Fitting a nanobody to Protein C10

The surface that this nanobody covers on Protein C10, from Endopterygota, is mostly helical, with a greasy patch of methionine, phenylalanine and leucine beside a cluster of positively charged arginines. None of these binders has been made or tested; all structures and outcomes are predictions.

The target sequence: MASVPGFTLETAKAILTDVLTALNTPENLQKLAEAKENSGNEMLKMMQFVFPLVTQIQMDIIKNYGFPEGREGTVQFAQLIRALEREDSEIAQLHNQVRSYFLPPVTINSSTEASL

The starting binder: QVQLVESGGGMVQPGGSLRLSCAASGFTFSDADMSWVRRAPGKGPEWVSYIHSGGTLILYADSVKGRFTISRDNAKNTLYLQMNSLKPEDTALYYCARVEFDYGFSIYWGQGTQVTVSS

This is the structural model for those sequences.
Amino acid sequence: MASVPGFTLETAKAILTDVLTALNTPENLQKLAEAKENSGNEMLKMMQFVFPLVTQIQMDIIKNYGFPEGREGTVQFAQLIRALEREDSEIAQLHNQVRSYFLPPVTINSSTEASL
Amino acid sequence: QVQLVESGGGMVQPGGSLRLSCAASGFTFSDADMSWVRRAPGKGPEWVSYIHSGGTLILYADSVKGRFTISRDNAKNTLYLQMNSLKPEDTALYYCARVEFDYGFSIYWGQGTQVTVSS
Repeated sequence: MASVPGFTLETAKAILTDVLTALNTPENLQKLAEAKENSGNEMLKMMQFVFPLVTQIQMDIIKNYGFPEGREGTVQFAQLIRALEREDSEIAQLHNQVRSYFLPPVTINSSTEASL
Repeated sequence: QVQLVESGGGMVQPGGSLRLSCAASGFTFSDADMSWVRRAPGKGPEWVSYIHSGGTLILYADSVKGRFTISRDNAKNTLYLQMNSLKPEDTALYYCARVEFDYGFSIYWGQGTQVTVSS
């Protein structure tokens, strides 16, 4: 029987999938698009507008799996996932998708538009 | 005790190339995600490129995509930035950065290396 601290590959995949589902809701996609547009590539603006939004969405999900609220839970989750992604390529792929929401992968070179 | 030492900057004409290096110590480099960040005169720090610790994700700012290439050599604890087709707007102090997005946004920077692109 898996306990609440008994973190498995199966649970990790479920959490990462839930995080991605939450990030992809129409409401959150709109908030993220606005945050990334406001930030561009400026790190201080990314720290102010993008990072807290993505982090809060992740925190709301992981608390449902028994992680402490706040920074402590975020750190515990990140440490566990980084260990598992070395062992499992699906975890690594899912975690990379979450990481991309923190970073601006979008081209600013467009001659007519900036997008995030 | 994290130390990041950038090198390879200099003066170059538009269209030229430079290769930046960053020697890392005081942490397990192969476990760390790394970035290049630049600061132009009178401006705040601008993210340039990112590479995952395992090399599975590489990202660029649009202004450098196709011209700059980030890479890492985990055996040598070294981060690289190959900069081609340099433009005057690339003039900046370039920093090697260890960025901990996964752990709540800790950033460690080196002293930077100056890149100056002028005709």

Numbering runs sequentially along each chain and follows no antibody scheme. At the start, binder Asp33 and Asp102 form salt bridges with target Arg82 and Arg99, while binder Phe101 and Phe105, in the CDR3 loop, rest on target Phe51. Each round mutates the best design so far, called the template.

What does Leu59→His + Ile107→Val do to the starting binder? The pair is predicted to stabilize the complex and enters the template. In CDR2, His59 lies against target Leu103 as leucine did. In CDR3, isoleucine touched target Met43 and Met47, whereas the shorter valine only grazes Met47. These contacts do not explain the gain, and neither mutation can be credited alone.

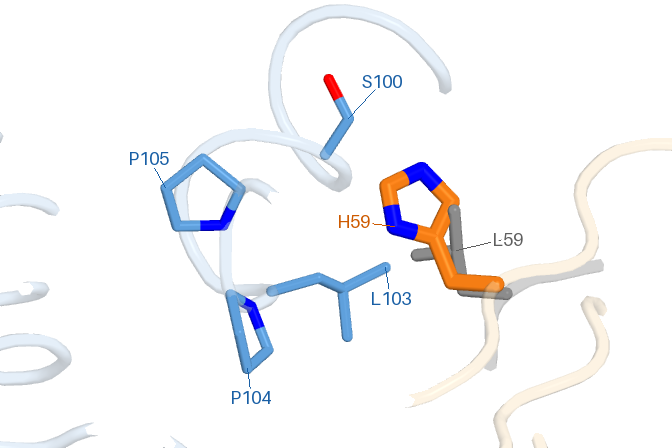
Leu59→His near target Leu103 and Pro104, with the old side chain gray, the new one orange and target residues blue. These views use one predicted model apiece and draw its polar contacts as dashes; the text goes by what most predictions agree on, which may be fewer bonds.

How does Asp102→Gly + Tyr103→Arg fare in CDR3? Predicted binding is weaker. Glycine trades the salt bridges to target Arg82 and Arg99 for a backbone hydrogen bond to Val75. Arginine also meets target Val75, giving up tyrosine's contacts with Ala78, Gln79 and Arg82. Removing a negative charge and adding a positive one probably suits this basic surface poorly.

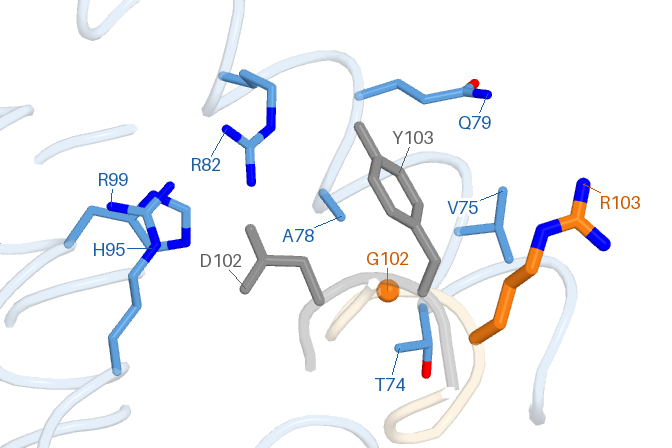
Asp102→Gly + Tyr103→Arg with target Val75, Ala78, Gln79, Arg82 and Arg99.

What about Thr56→Asn in CDR2? It is inferior by the score. Both side chains hydrogen-bond to target Asn96, so the cause may lie elsewhere: binder His52 loses its hydrogen bond to target Glu85, and contact with target Val106 passes from binder Asp62 to His59.

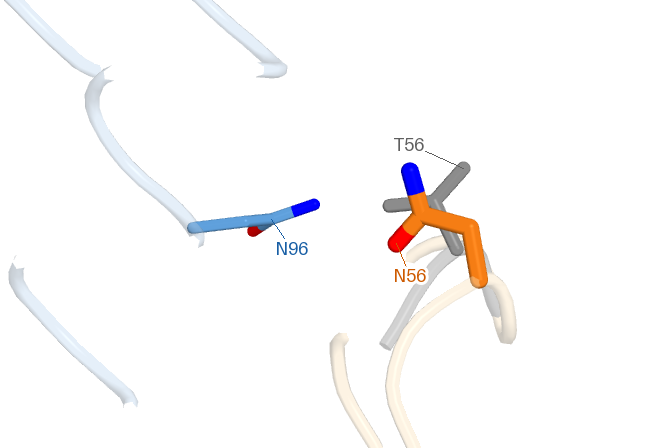
Thr56→Asn beside target Asn96.

Next door, what follows from Leu57→Lys? The predicted effect is strongly negative. Leucine rests against target Asn96, but the mutant cannot be placed reliably, so its contacts are unknown. A positive charge may be unwelcome so near target Arg99.

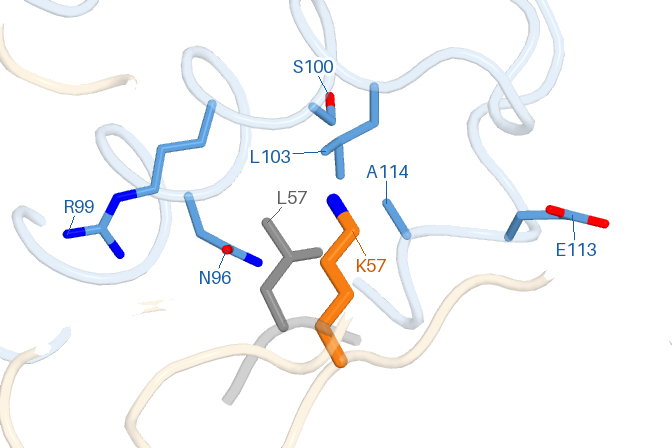
Leu57→Lys with target Asn96, Arg99, Ser100 and Leu103.

How does the interface respond to Thr56→Glu? The mutation is predicted to destabilize the complex. Glutamate gives up the hydrogen bond to target Asn96 and merely brushes Ala92. Even on a basic target, an added acid seems of little use without a partner in reach.

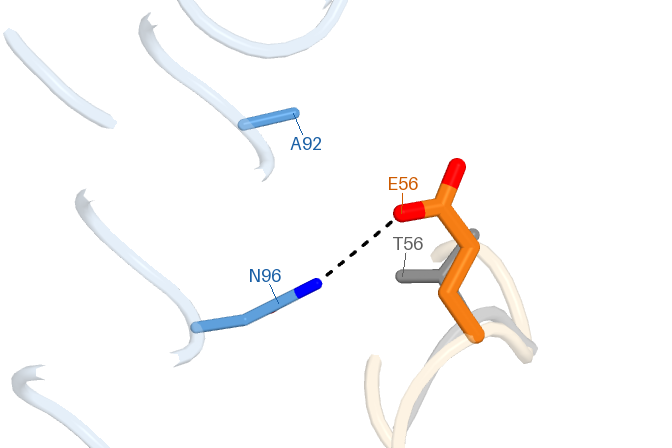
Thr56→Glu near target Ala92 and Asn96.

Does Phe105→Met change anything in CDR3? It is predicted to be harmless but no improvement, so the template keeps phenylalanine. The ring contacts target Phe51, Pro52 and Phe102, while methionine contacts Met47 and Phe51. One set of hydrophobic contacts appears to substitute for the other.

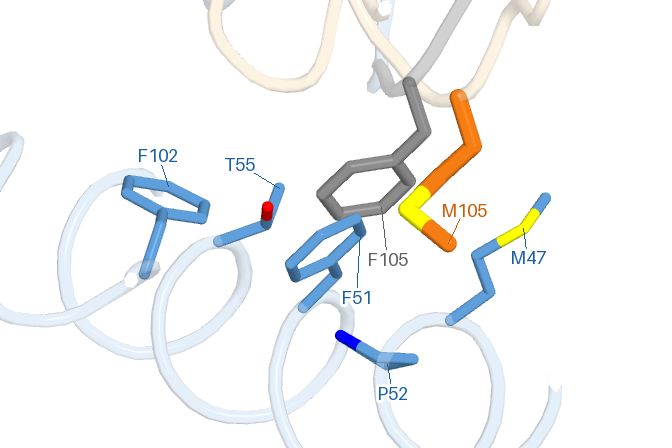
Phe105→Met among target Met47, Phe51, Pro52 and Phe102.

What happens with His52→Asp in CDR2? Binding is predicted to weaken. Histidine hydrogen-bonds to target Glu85 and Arg99 and leans on the latter, whereas aspartate forms a salt bridge with Arg99. That looks attractive, but repulsion from nearby Glu85 may outweigh it.

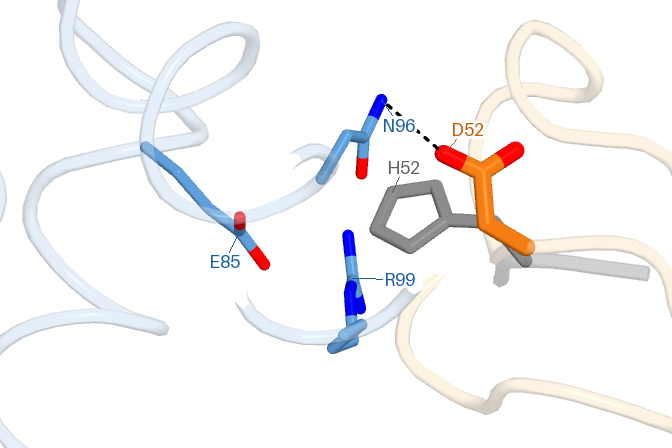
His52→Asp with target Glu85, Asn96 and Arg99.

Where does Leu57→Val + Asp102→Leu leave the design? It is far inferior by the score, with no dependable model of the complex. The pair shortens a side chain that touched target Asn96 and removes the charge that paired with target Arg82 and Arg99. Either loss could matter, and this round cannot separate them.

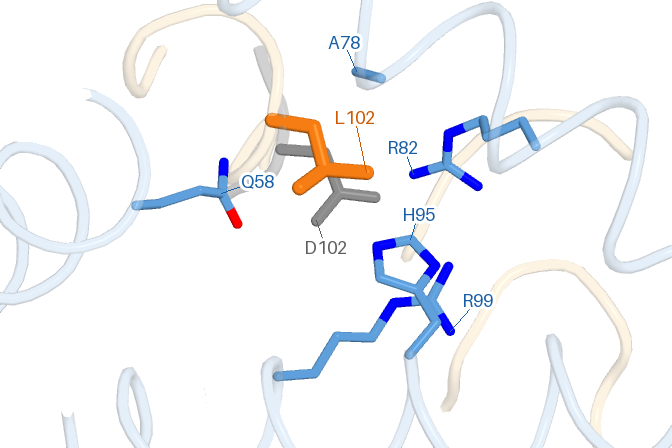
Asp102→Leu with target Ala78, Arg82, His95 and Arg99.

What comes of Thr56→Ile? It is predicted to be harmful. Isoleucine touches target Asn96 and Leu116 but has no hydroxyl for the hydrogen bond, and binder Val37 and Pro45 lose their packing against target Met43. Since amide, acid and hydrocarbon replacements all fall short, threonine's small, polar shape seems to fit here.

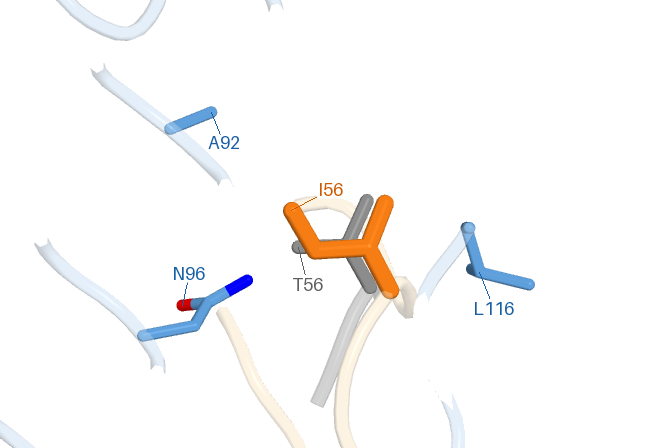
Thr56→Ile near target Ala92, Asn96 and Leu116.

How does Asp102→Ser compare with the template? Its predicted effect is negative. Serine loses the salt bridges to target Arg82 and Arg99 and scarcely reaches Ala78. This round changes position 102 alone, giving more direct evidence that the aspartate's charge matters.

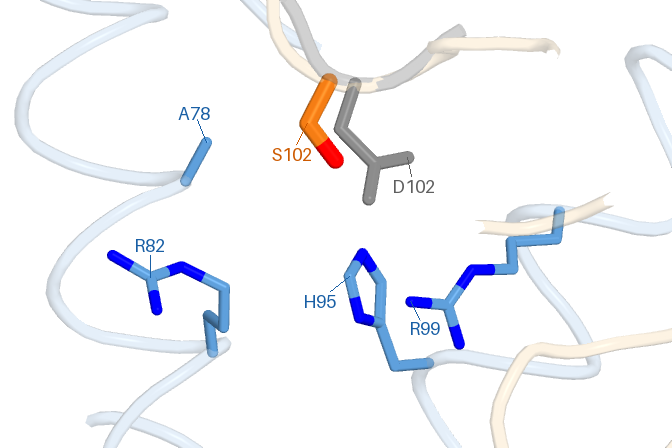
Asp102→Ser with target Ala78, Arg82 and Arg99.

And His52→Asp + Tyr103→Phe? Together they are predicted to destabilize the complex. In the template, His52 meets target Glu85 and Arg99, and Tyr103 lies on target Ala78, Gln79 and Arg82; the mutant's placement is too uncertain to compare. Aspartate at 52 was already unfavorable alone, so little can be inferred about removing tyrosine's hydroxyl.

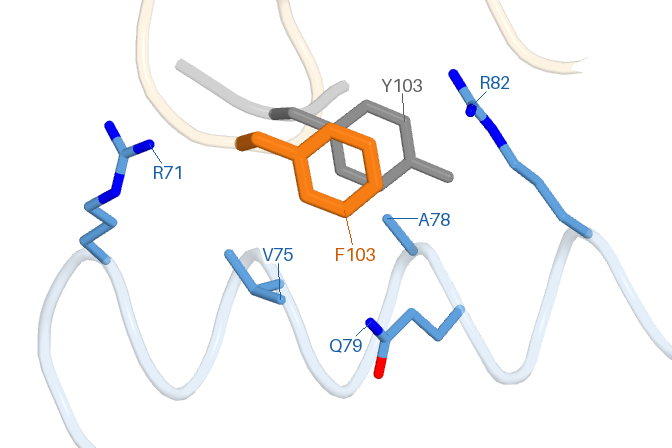
Tyr103→Phe with target Val75, Ala78, Gln79 and Arg82.

What is the effect of Asp31→Glu + Val99→Thr? Predicted binding is about the same, and the template stays. In CDR1, aspartate has a salt bridge to target Arg86 and a backbone hydrogen bond to Arg82, while glutamate only skims both. In CDR3, threonine grazes target Met43 just as valine does. New packing, of binder Asp102 on target Ala78 and binder Phe105 on target Met47, may compensate.

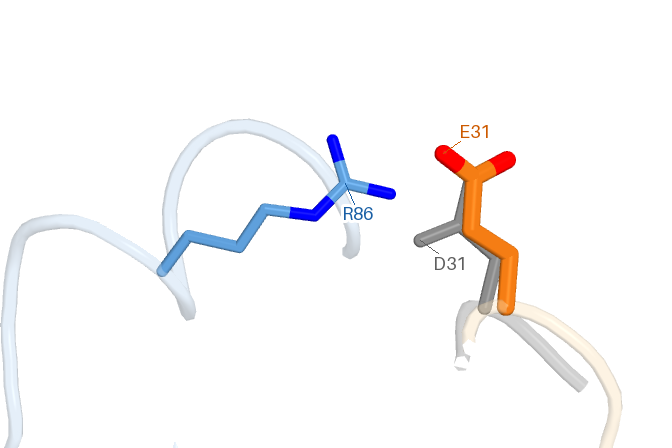
Asp31→Glu beside target Arg86.

How does Phe101→Asn play out in CDR3? The variant is inferior by the score. Phenylalanine spans target Phe51, Phe102 and Leu103, of which asparagine retains only Phe102, and binder Asp102 loses its salt bridge to target Arg99. A small polar group probably leaves this greasy patch underfilled.

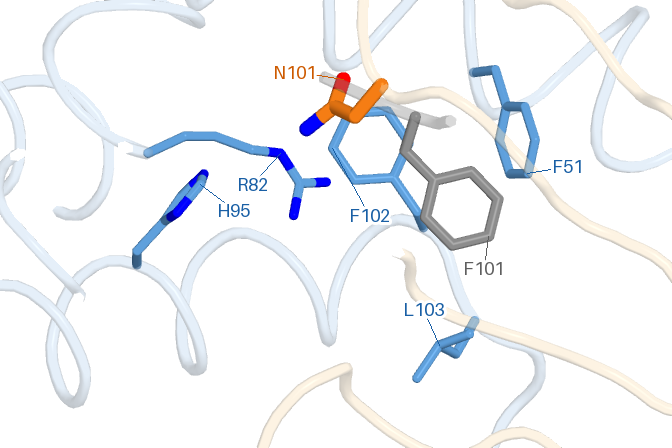
Phe101→Asn among target Phe51, Phe102 and Leu103.

What does His52→Tyr + Phe101→Tyr bring? The pair is predicted to be harmful. Tyr52 exchanges histidine's hydrogen bonds for one to the backbone of target Ser100 and lies against Asn96 and Arg99. Binder Tyr101 hydrogen-bonds to target Arg99 and keeps Phe102, but leaves Phe51 and Leu103. The binder shifts, losing the links from its Thr56 to target Asn96 and its Asp102 to target Arg99. The new bonds may not repay that rearrangement.

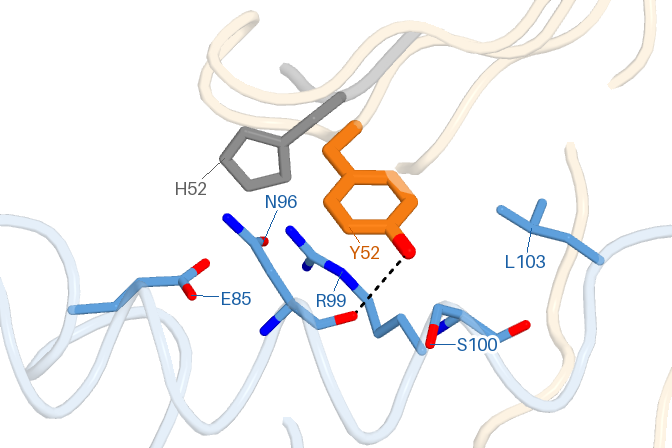
His52→Tyr with target Glu85, Asn96, Arg99 and Ser100.

In CDR1, what results from Asp33→Gln? Predicted binding is weaker. The salt bridges to target Arg82 and Arg99 dwindle to glancing contacts. Glutamine is polar but neutral, which suggests that this position needs the charge itself.

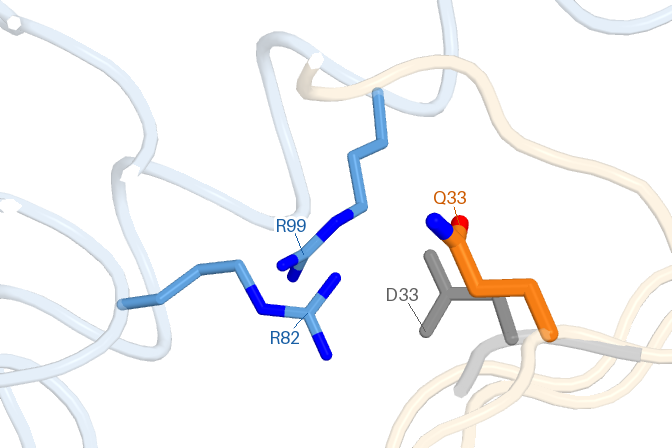
Asp33→Gln facing target Arg82 and Arg99.

How does His52→Thr fare? It is superior by the score and joins the template. Threonine still rests on target Arg99 but drops the hydrogen bonds to it and to Glu85. Elsewhere, binder Asp62 gains a hydrogen bond to the backbone of target Thr107, while binder Asp102 loses its bridge to Arg99. The contacts do not readily explain the gain; perhaps a small neutral residue fits more easily than a ring or an acid.

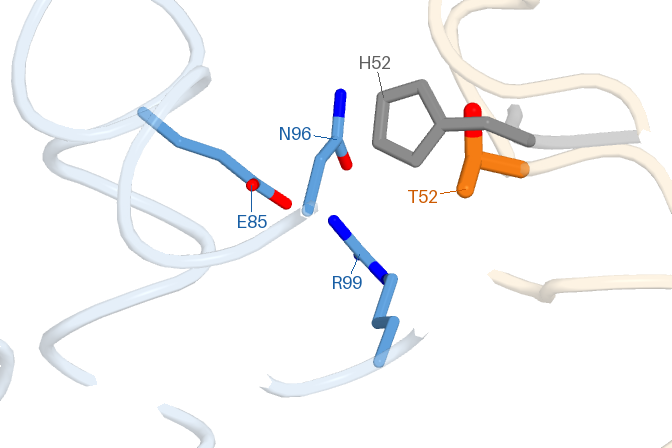
His52→Thr with target Glu85, Asn96 and Arg99.

What does Phe101→Glu do to this template? It is predicted to destabilize the complex greatly. Glutamate abandons target Phe51, Phe102 and Leu103 for a hydrogen bond to Gln79. The binder moves, its Asp102 pairing with target Arg71 and its Phe105 leaving target Phe51. The cost of burying a charge in the hydrophobic patch is a likely cause.

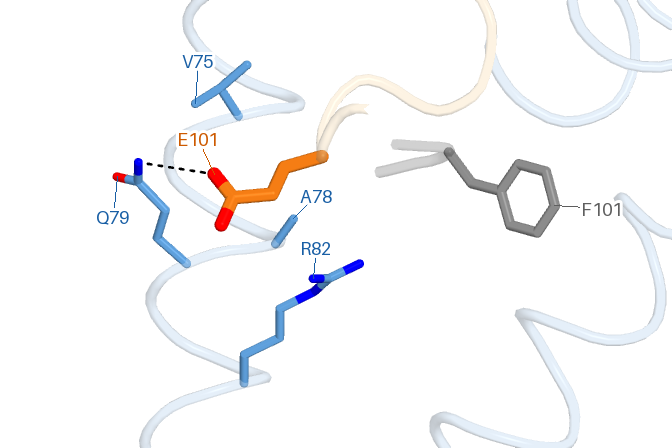
Phe101→Glu near target Val75, Ala78, Gln79 and Arg82, with the old binder laid onto the new pose.

What about Phe105→Trp? Predicted binding is stronger, and the mutation is kept. In this template phenylalanine touches only target Phe51, whereas tryptophan reaches Met47, Phe51 and Pro52, and binder Val107 gains contact with target Met43. The larger ring plausibly covers the patch more fully than phenylalanine or methionine can.

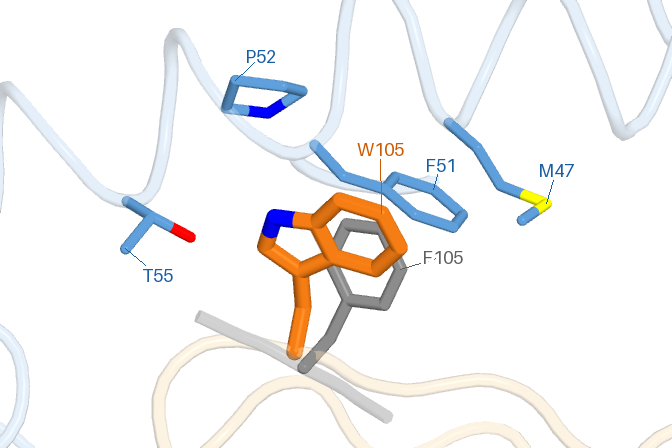
Phe105→Trp among target Met47, Phe51, Pro52 and Thr55.

The best design overall carries His52→Thr + Leu59→His + Phe105→Trp + Ile107→Val. It is far superior to the start by the score, and its interface is predicted with confidence.

Its sequence: QVQLVESGGGMVQPGGSLRLSCAASGFTFSDADMSWVRRAPGKGPEWVSYITSGGTLIHYADSVKGRFTISRDNAKNTLYLQMNSLKPEDTALYYCARVEFDYGWSVYWGQGTQVTVSS

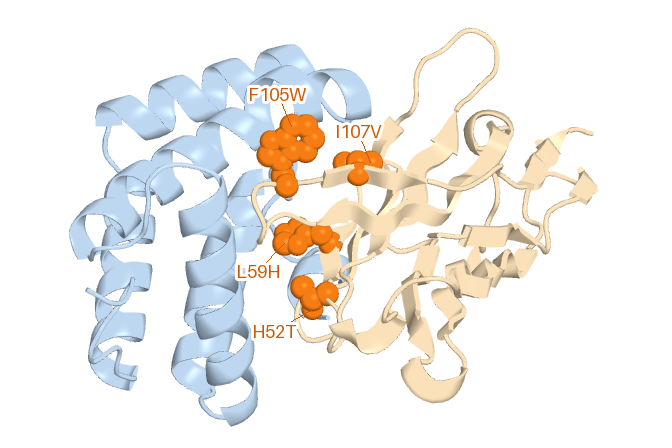
The whole final complex, with the target pale blue, the binder pale orange and the side chains that differ from the start as orange spheres.

What, then, does this target want from a binder? The predictions favor acids placed directly against its arginines. In the final model, binder Asp33 and Asp102 both bridge to target Arg82 and Arg99, and every variant lacking either aspartate does worse. Binder Glu100 also pairs with target Arg82, and binder Asp31, a seemingly more tolerant position, with target Arg86.

On the greasy patch around target Phe51, the predictions favor large hydrophobic side chains, with phenylalanine at binder position 101 and tryptophan at 105. Binder Tyr103 covers the helix around target Ala78. Framework residues Pro45 and Trp47, never varied here, make backbone hydrogen bonds to target Met43 and Asn41. In CDR2, the preference is for compact threonines at 52 and 56 and leucine at 57, while the binder's His59 and Val107 are supported only as a pair.

The changes to avoid in the binder are a polar or charged replacement at 101, lysine at 57, acids at 52 or 56, and loss of the charge at 33 or 102. A new hydrogen bond or salt bridge does not by itself improve predicted binding, so weigh each against the contacts it displaces.